# A nanobody against the aromatic and acidic surface of a HAD hydrolase

A surface that mixes aromatic rings with carboxylates poses a double problem: the rings favor burial, while the acids are costly to strip of water unless new hydrogen bonds are supplied. The target here, a putative HAD-superfamily hydrolase from Haloferacaceae, presented such a surface to a nanobody.

Target sequence: MAAIYVDLDGTLLQYERSFADIFDDACAAVGIDATDEYQQYHLERFFERFTAFDDDPYLAAARDFCREYGLDVDPAVFRDARVEKERAATTVAPNVYDALDTLSTDYALGVLSNGVGYVQRGKLDAHGLTDRFDAIVVSHDVGAMKPDSRLFAVAEDRLPADEHVYVGDSAEDDIDGAVDAGWARTVHVVSDTATCSECRADLHVTPSEFDRIGEVL

Starting nanobody: QVQLVETGGGLVQPGGSLRLSCTASGFTFTIYSDNWVRQAPGKGLEWLSSIFSNGGLTTYADSVKGRFTISRDNAKNTLYLQMNSLQPDDTAVYFCARLGLTESGTFSLYWGQGTQVTVSS

The two are predicted to dock like this:
């Protein structure tokens, strides 16, 4: 019996807009004229809050941003716009749904993601993916991030199985993290499989080849 | 192959000082933050301080503000933590960590192996 955990951002979901574009879109939505200085400051605050495992780095960074520049915007309103624009920037390849449905007949399925719980669940909900997973494990709900083995251990406890499989887009966070945690099989989702010569993954696929992830089993 | 290596830990008496170093290699990120985090015996991780990649904002947890100073030497790709007025409850394994933004728009967190700091009379 195996359980398959899948990363969210860059694996189940793909981004059509950059982090900077998402910031600009959020500013526009609340009537702020975005500048490079604003984007840089907000990004720095978000990184610090995220690394410190703040309960809501999105809100905390929004508060820091609005306060620093004296912006006449409720930080919660900016945070909501920022989260909505991030979610709106994501797409799911059509073959993902059928692939997950096929795998679920024989395997438990989970999401294992670095992120903030309500944000990651909101993206899953928006694409109708939530009900396809038996567990959703998110770093900031746990207090540990990939590649930290503690996050993988929580994932193991949520879906007990003889073997655990991880599917992710980062050679370091996902593949090395899962291998170092002792997970049996890994699949690396990468846009150009020919350039992943140093990766420890058992299978390399492109995002459009997501339906091939079961080949590792 | 990315790597973070901490040095400078050791045994020090209460009121003493230590300077930790963290040398980074193999990273290709241009947007990242460097962080010091500690884990006291039997406790969870405690974030201490961060500094952004382009020398911008520095921040500190209240528990270390005024006693600890984060800095970087970009020419040596080395992060520092100057720790002054050390107390027994500062005893912990100290880690450096790099949080980078990937081109796919996701965050990747990398840890060093840690260095032990023991404050004891």
């Amino acid at each position: 019996m195996a359980a398959i955990y899948v990363d969210l951002d860059g694996t189940l979901l793909q981004y059509e807009r950059s982090f900077a574009d998402i910031f600009d879109d959020a500013c526009a939505a609340v009537g702020i004229d975005a500048t490079d200085e604003y984007q840089q400051y907000h990004l720095e605050r978000f990184f610090e809050r995220f690394t410190a495992f703040d309960d809501d780095p999105y809100l905390a960074a929004a508060r820091d941003f609005c306060r620093e520049y004296g912006l006449d915007v409720d930080p919660a309103v900016f945070r909501d716009a920022r989260v909505e624009k991030e979610r709106a920037a994501t797409t799911v390849a059509p073959n993902v749904y059928d692939a997950l449905d096929t795998l679920s007949t024989d395997y438990a399925l989970g999401v294992l993601s670095n992120g903030v719980g309500y944000v990651q669940r909101g993206k899953l909900d928006a694409h109708g993916l939530t009900d396809r997973f038996d567990a959703i494990v998110v770093s900031h709900d746990v207090g540990a991030m990939k590649p930290d083995s503690r996050l993988f251990a929580v994932a193991e406890d949520r879906l007990p199985a003889d073997e655990h499989v991880y599917v992710g887009d980062s050679a370091e966070d996902d593949i090395d993290g899962a291998v170092d945690a002792g997970w049996a099989r890994t699949v690396h989702v990468v846009s150009d499989t020919a350039t992943c010569s140093e990766c420890r993954a058992d299978l390399h696929v492109t995002p459009s080849e997501f339906d091939r992830i079961g080949e590792v089993l | 192959q990315v790597q973070l290596v901490e040095t400078g830990g050791g045994l020090v008496q209460p009121g003493g000082s230590l300077r930790l170093s963290c040398t980074a290699s193999g990273f290709t990120f241009t947007i990242y933050s460097d962080n010091w985090v500690r884990q006291a015996p039997g406790k969870g991780l405690e974030w201490l301080s961060s500094i952004f990649s382009n020398g911008g904002l520095t921040t500190y947890a209240d528990s270390v503000k005024g006693r600890f100073t984060i800095s970087r030497d970009n020419a040596k790709n080395t992060l520092y933590l100057q720790m002054n007025s050390l107390q027994p409850d500062d005893t912990a394994v100290y880690f450096c960590a790099r949080l980078g933004l990937t081109e796919s728009g996701t965050f990747s967190l990398y840890w060093g192996q840690g260095t032990q700091v023991t404050v004891s009379s």

Numbering runs sequentially along each chain, without an antibody scheme. All structures and binding effects came from a prediction model and are plausible estimates, not measurements. Each step altered the current lead, the best nanobody up to that point.

## CDR2 and the edges of CDR3

The first step combined L57N, G105V and Y110N. Leu57 in CDR2 had rested against the target's Glu44 and Arg45, while Gly105 and Tyr110 in CDR3 had grazed its Phe19 and Glu172, respectively. The calculation disfavored the combination, and the starting design stayed. No reliable pose emerged, and no single substitution could be blamed.

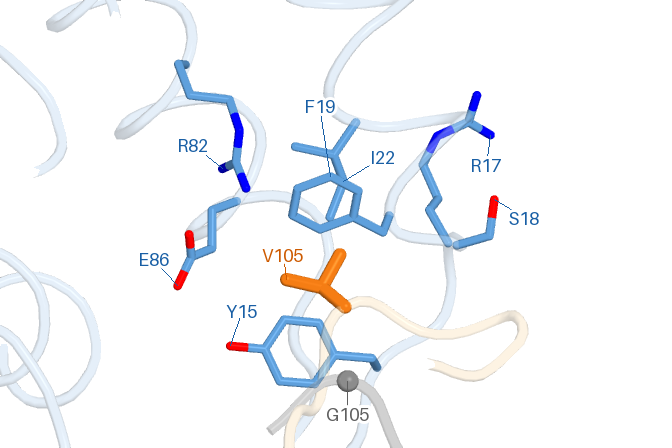
G105V near target Tyr15, Phe19 and Ile22, with the old residue in gray, the new one in orange and the target's residues in blue. Here and below, any dashes link polar atoms that lie close in one sampled model; the text counts only contacts that most of the models share.

L57S changed only the leucine lying against target Glu44 and Arg45. It was predicted to be advantageous and gave a new lead. The serine formed a hydrogen bond to Arg45, which may have suited this charged helix better than contact with a hydrocarbon.

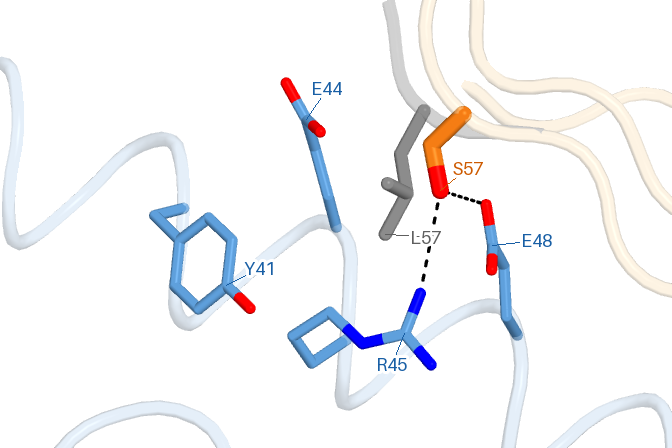
L57S beside target Tyr41, Glu44, Arg45 and Glu48.

N54E replaced a CDR2 asparagine that hydrogen-bonded to target Glu44. The substitution was predicted to be tolerated, with no clear gain, and was not retained. Glu54 made no lasting contact, but the binder's Ser57 switched from Arg45 to Glu44, and its Trp47 and Leu99 picked up target Glu48 and Phe50, respectively. Gains and losses perhaps canceled.

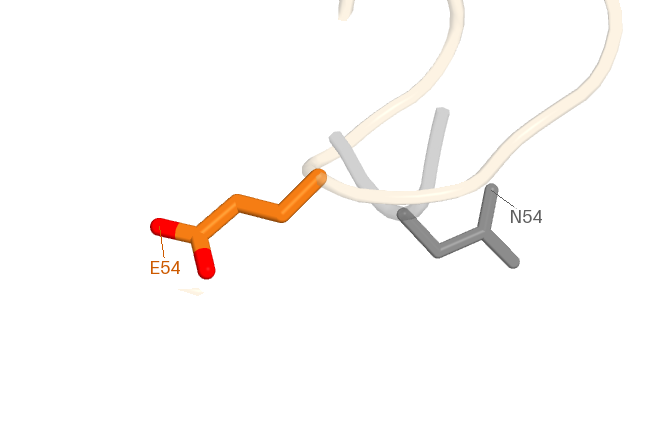
N54E, with the old binder laid onto the new pose and no target residue close enough to draw.

N54E then returned with S57G and T106S. In the current lead, Asn54 and Ser57 hydrogen-bonded to target Glu44 and Arg45, respectively, and Thr106 in CDR3 had no regular partner. The calculation strongly favored this set, and all three substitutions were carried forward.

The pose shifted. The Gly57 backbone bonded to target Glu44 and Ser106 to the backbone of target Asp9, while Glu54 had no steady partner. The binder's Trp47 traded target Thr51 for Glu48, its Leu99 gained target Phe50 and Met145, and its Trp111 left target Pro147. Smaller residues at 57 and 106 may have allowed a better seating, although their contributions were not separated.

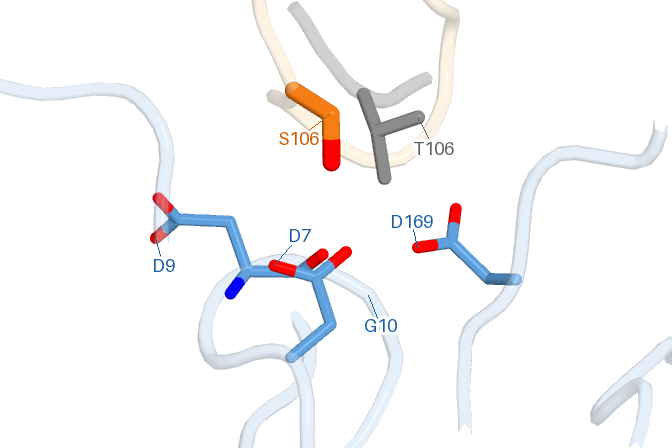
T106S near target Asp7, Asp9, Gly10 and Asp169, with the old binder laid onto the new pose.

## CDR1 and the polar contacts

S33M lengthened a CDR1 side chain that lay against target Phe47. It was predicted to be damaging and was dropped. Methionine kept that contact and also reached target Glu48, so lost contacts did not explain the result. Shielding a carboxylate with a nonpolar group may have carried a cost.

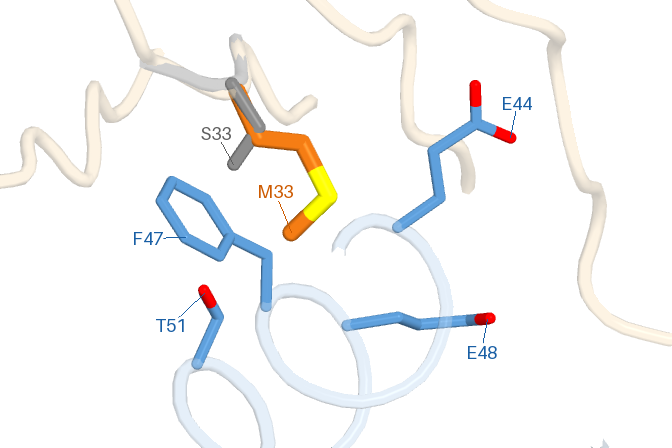
S33M beside target Glu44, Phe47, Glu48 and Thr51.

The next step joined I31W in CDR1 with S108Y and L109I in CDR3. Ile31 had touched target Phe47, and Ser108 had hydrogen-bonded to target Asp173. Leu109 had lain against the target's Phe53 and Met145, bonding backbone to backbone with its Lys146. The trio was strongly disfavored by the calculation and set aside. The variant could not be placed reliably; two added aromatic side chains might have crowded the interface, but neither was tested alone.

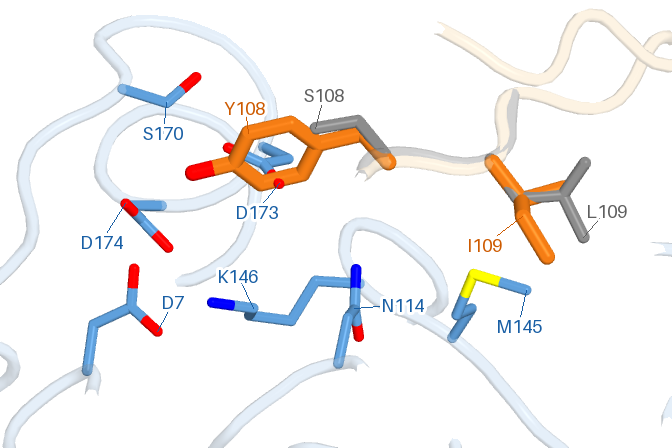
L109I and S108Y near target Met145, Lys146 and Asp173, with the variant laid onto the earlier pose.

F29G removed a CDR1 ring that had no persistent contact with the target. The loss was predicted to be severely damaging, so Phe29 stayed. No dependable binding mode remained. A phenylalanine here commonly anchors CDR1 to the nanobody core, and glycine probably loosened the loop.

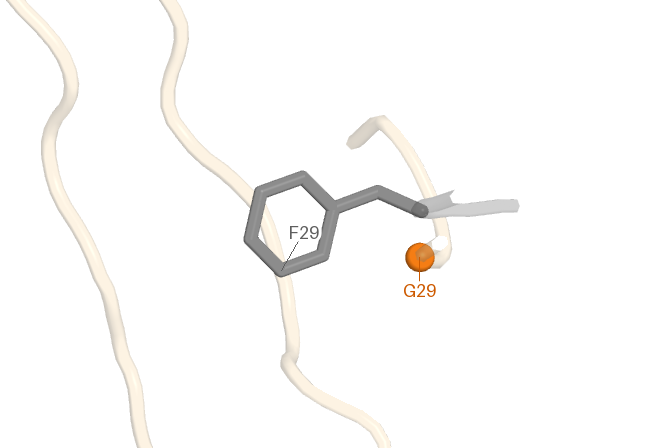
F29G, with the variant laid onto the earlier pose and no target residue close enough to draw.

G57R, E103P and S106N came together. Gly57 had bonded through its backbone to target Glu44 and Ser106 to the target's Asp9 backbone, whereas Glu103 in CDR3 had no steady partner. The calculation disfavored the variant, leaving the lead unchanged. Yet Arg57 formed a salt bridge with Glu44 and touched target Tyr41, and Asn106 kept the Asp9 bond while adding one to target Asp169. Pro103 remained unengaged. These contacts did not explain the decline; losing a glycine or adding a proline could have strained a loop.

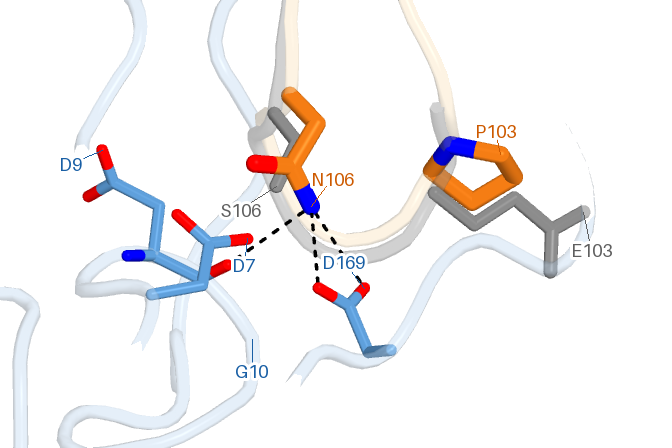
S106N and E103P, shown with target Asp7, Asp9, Gly10 and Asp169.

N35Y altered the end of CDR1, where asparagine met target Thr51. It was predicted to be highly damaging and was discarded. The complex no longer had a well-defined arrangement, possibly because there was too little room for a phenol ring against the helix.

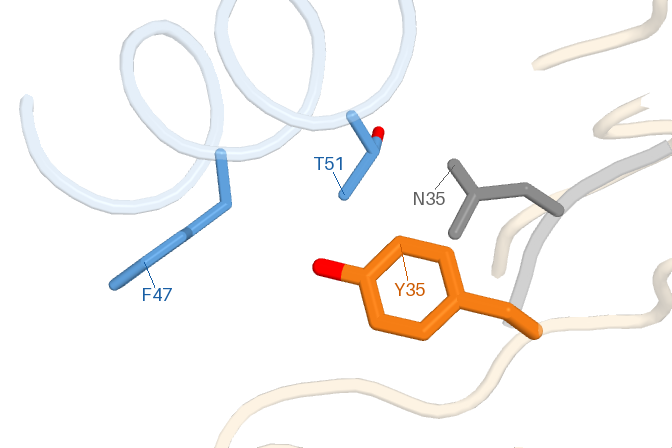
N35Y beside target Phe47 and Thr51.

## The phenylalanine cluster

F107A truncated a CDR3 residue that nestled among the target's Phe46, Phe47 and Phe50 and made a backbone hydrogen bond to its Asn114. The calculation strongly disfavored alanine, and the ring was retained. The variant lacked a trustworthy pose, suggesting that burial of this ring anchored the loop.

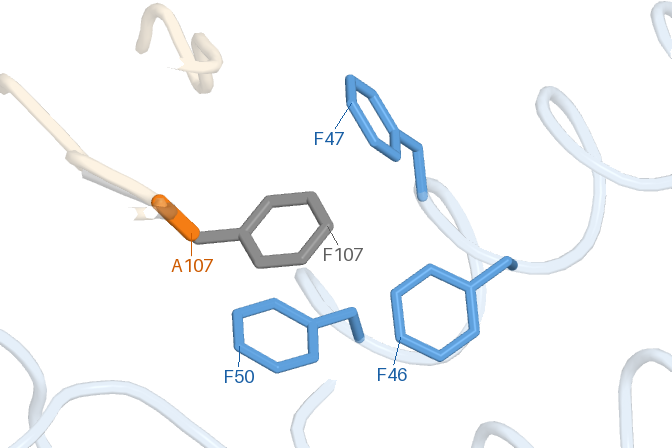
F107A facing target Phe46, Phe47 and Phe50.

L101I exchanged a CDR3 leucine, in contact with target Phe19 and Phe47, for its isomer. This was predicted to be damaging and was not kept. Isoleucine reached both rings, but the binder's Ile31 lost target Phe47 and its Leu99 lost target Met145. Branching nearer the backbone may have disturbed the surrounding fit.

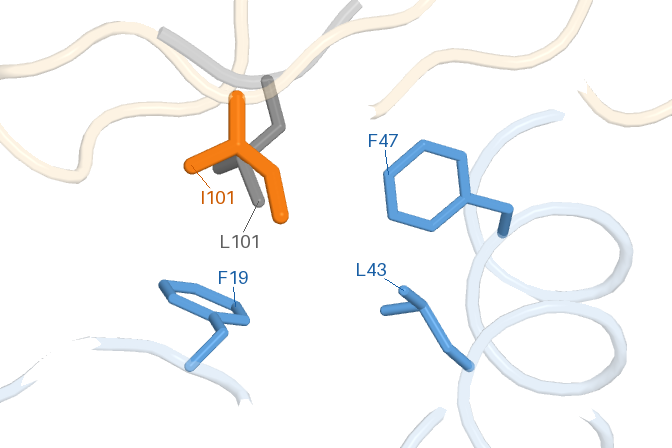
L101I among target Phe19, Leu43 and Phe47.

F107I put an aliphatic group in place of the ring that met target Phe46, Phe47 and Phe50. The calculation disfavored it, though less than alanine, and the lead stood. Ile107 touched target Phe19 and Phe46 but lacked the contacts with Phe47, Phe50 and Asn114, and the binder's Ile31 also lost Phe47. Hydrophobic bulk apparently replaced only part of what the flat ring provided.

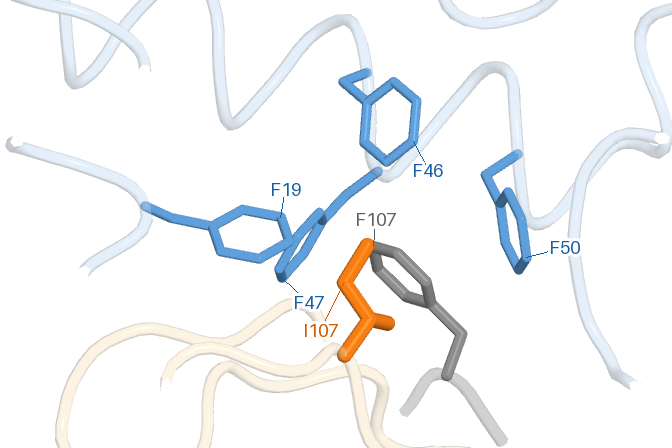
F107I among target Phe19, Phe46, Phe47 and Phe50.

## CDR3 along the target's loops

L109W enlarged the leucine that adjoined the target's Phe53 and Met145 and paired with its Lys146 backbone. Predicted to be severely damaging, it was rejected. Tryptophan kept Met145, exchanged Phe53 for target Thr51, and moved its backbone bond to target Asp173. The binder's Asn35 lost Thr51 and its Leu99 lost target Phe50, while its Trp47 and Trp111 reverted to their earlier partners. The indole probably pushed the nanobody into a poorer seating.

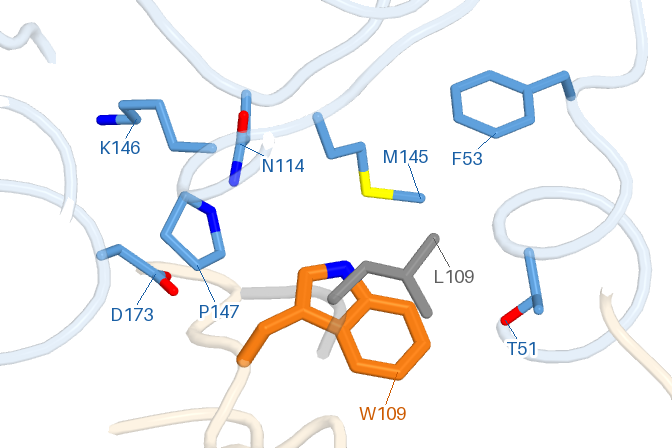
L109W near target Thr51, Phe53, Met145, Lys146 and Asp173.

S108D replaced the serine that hydrogen-bonded to target Asp173. The calculation strongly disfavored it, and serine stayed. The new carboxylate lay close to that of Asp173, and the binder's Leu99 lost target Met145. Exchanging a hydrogen bond for charge repulsion was the likely cause.

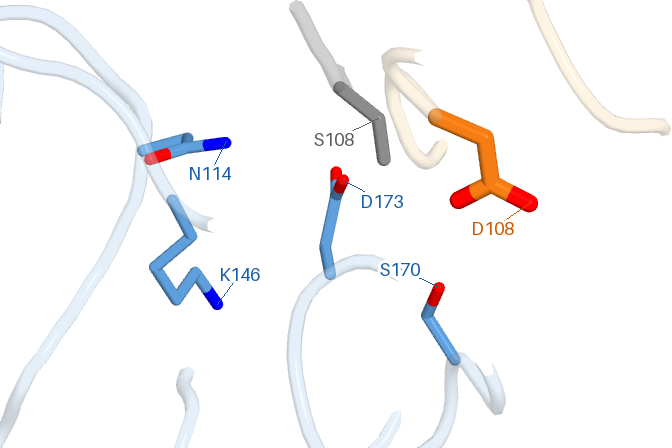
S108D near target Asn114, Lys146, Ser170 and Asp173.

Another step combined Y32L, G57A and S106V. Tyr32 in CDR1 had only brushed target Phe47, while Gly57 and Ser106 had hydrogen-bonded to the target's Glu44 and Asp9 backbone, respectively. The set was predicted to be highly damaging and went no further. Its pose was uncertain. Valine lacks the hydroxyl of Ser106, but either accompanying substitution could also have contributed.

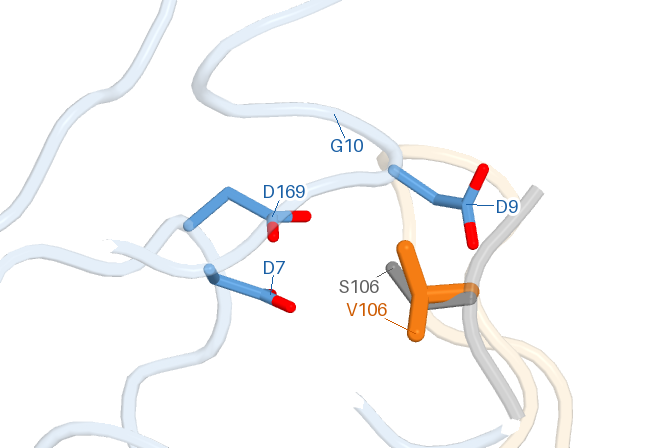
S106V near target Asp7, Asp9, Gly10 and Asp169, with the variant laid onto the earlier pose.

T102S removed a methyl group from a CDR3 residue with no consistent target contact. The calculation favored it, and this variant became the current lead. Ser102 made only glancing contact with target Asp169, hardly enough to explain the gain. An unbranched residue may have let the loop settle more easily.

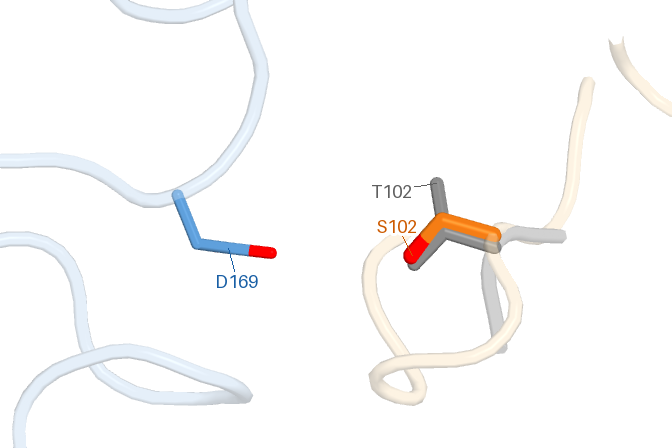
T102S beside target Asp169.

L99N placed an amide where a CDR3 leucine spanned target Phe47, Phe50 and Met145. It was predicted to be severely damaging, and leucine was kept. No convincing pose was found. Since the two residues are similar in shape, burying a polar group among nonpolar partners was the probable penalty.

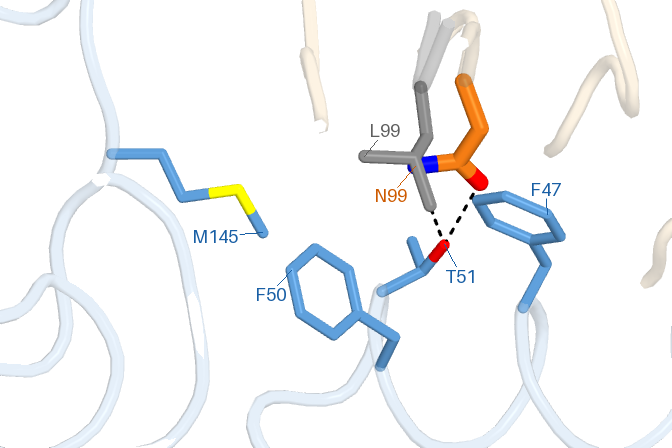
L99N near target Phe47, Phe50, Thr51 and Met145.

## The interface as a whole

The best design was the lead obtained with T102S, which the calculation strongly favored over the start. Its net substitutions were N54E, L57G, T102S and T106S.

Final nanobody: QVQLVETGGGLVQPGGSLRLSCTASGFTFTIYSDNWVRQAPGKGLEWLSSIFSEGGGTTYADSVKGRFTISRDNAKNTLYLQMNSLQPDDTAVYFCARLGLSESGSFSLYWGQGTQVTVSS

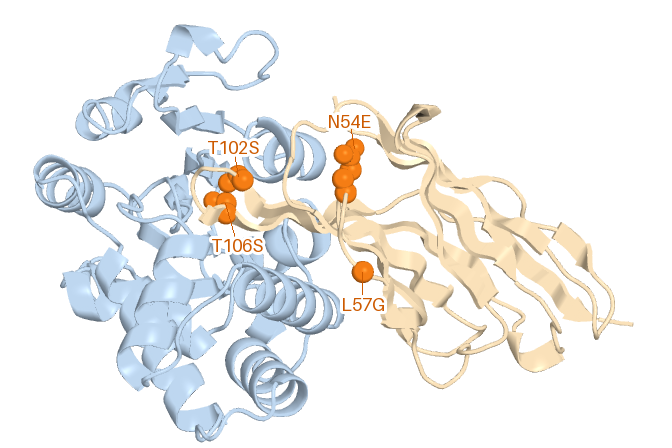
The final complex, with the target in pale blue, the binder in pale orange and the side chains that differ from the start as orange spheres.

The predictions favored a closely fitted hydrophobic core in CDR3: an aromatic ring at 107 and leucines at 99 and 101 against the target's phenylalanine cluster, with another leucine at 109 against its Phe53 and Met145. The binder's Ile31 and Phe52 also covered target Phe47.

Around this core, they favored small hydrogen-bond donors facing the acids. Serines at 104, 106 and 108 together engaged target Asp169, Asp173 and the Asp9 backbone, although 104 was never varied. Serine was preferred to threonine at 102. At 57, serine improved on leucine, and glycine, favored as part of a combination, offered its backbone to target Glu44.

The predictions argued against a negative charge at 108, a polar residue at 99, added bulk at 33, 35 or 109, and removal of the binder's Phe29 despite its lack of steady target contact. Additional contacts, even a salt bridge, did not by themselves ensure better predicted binding.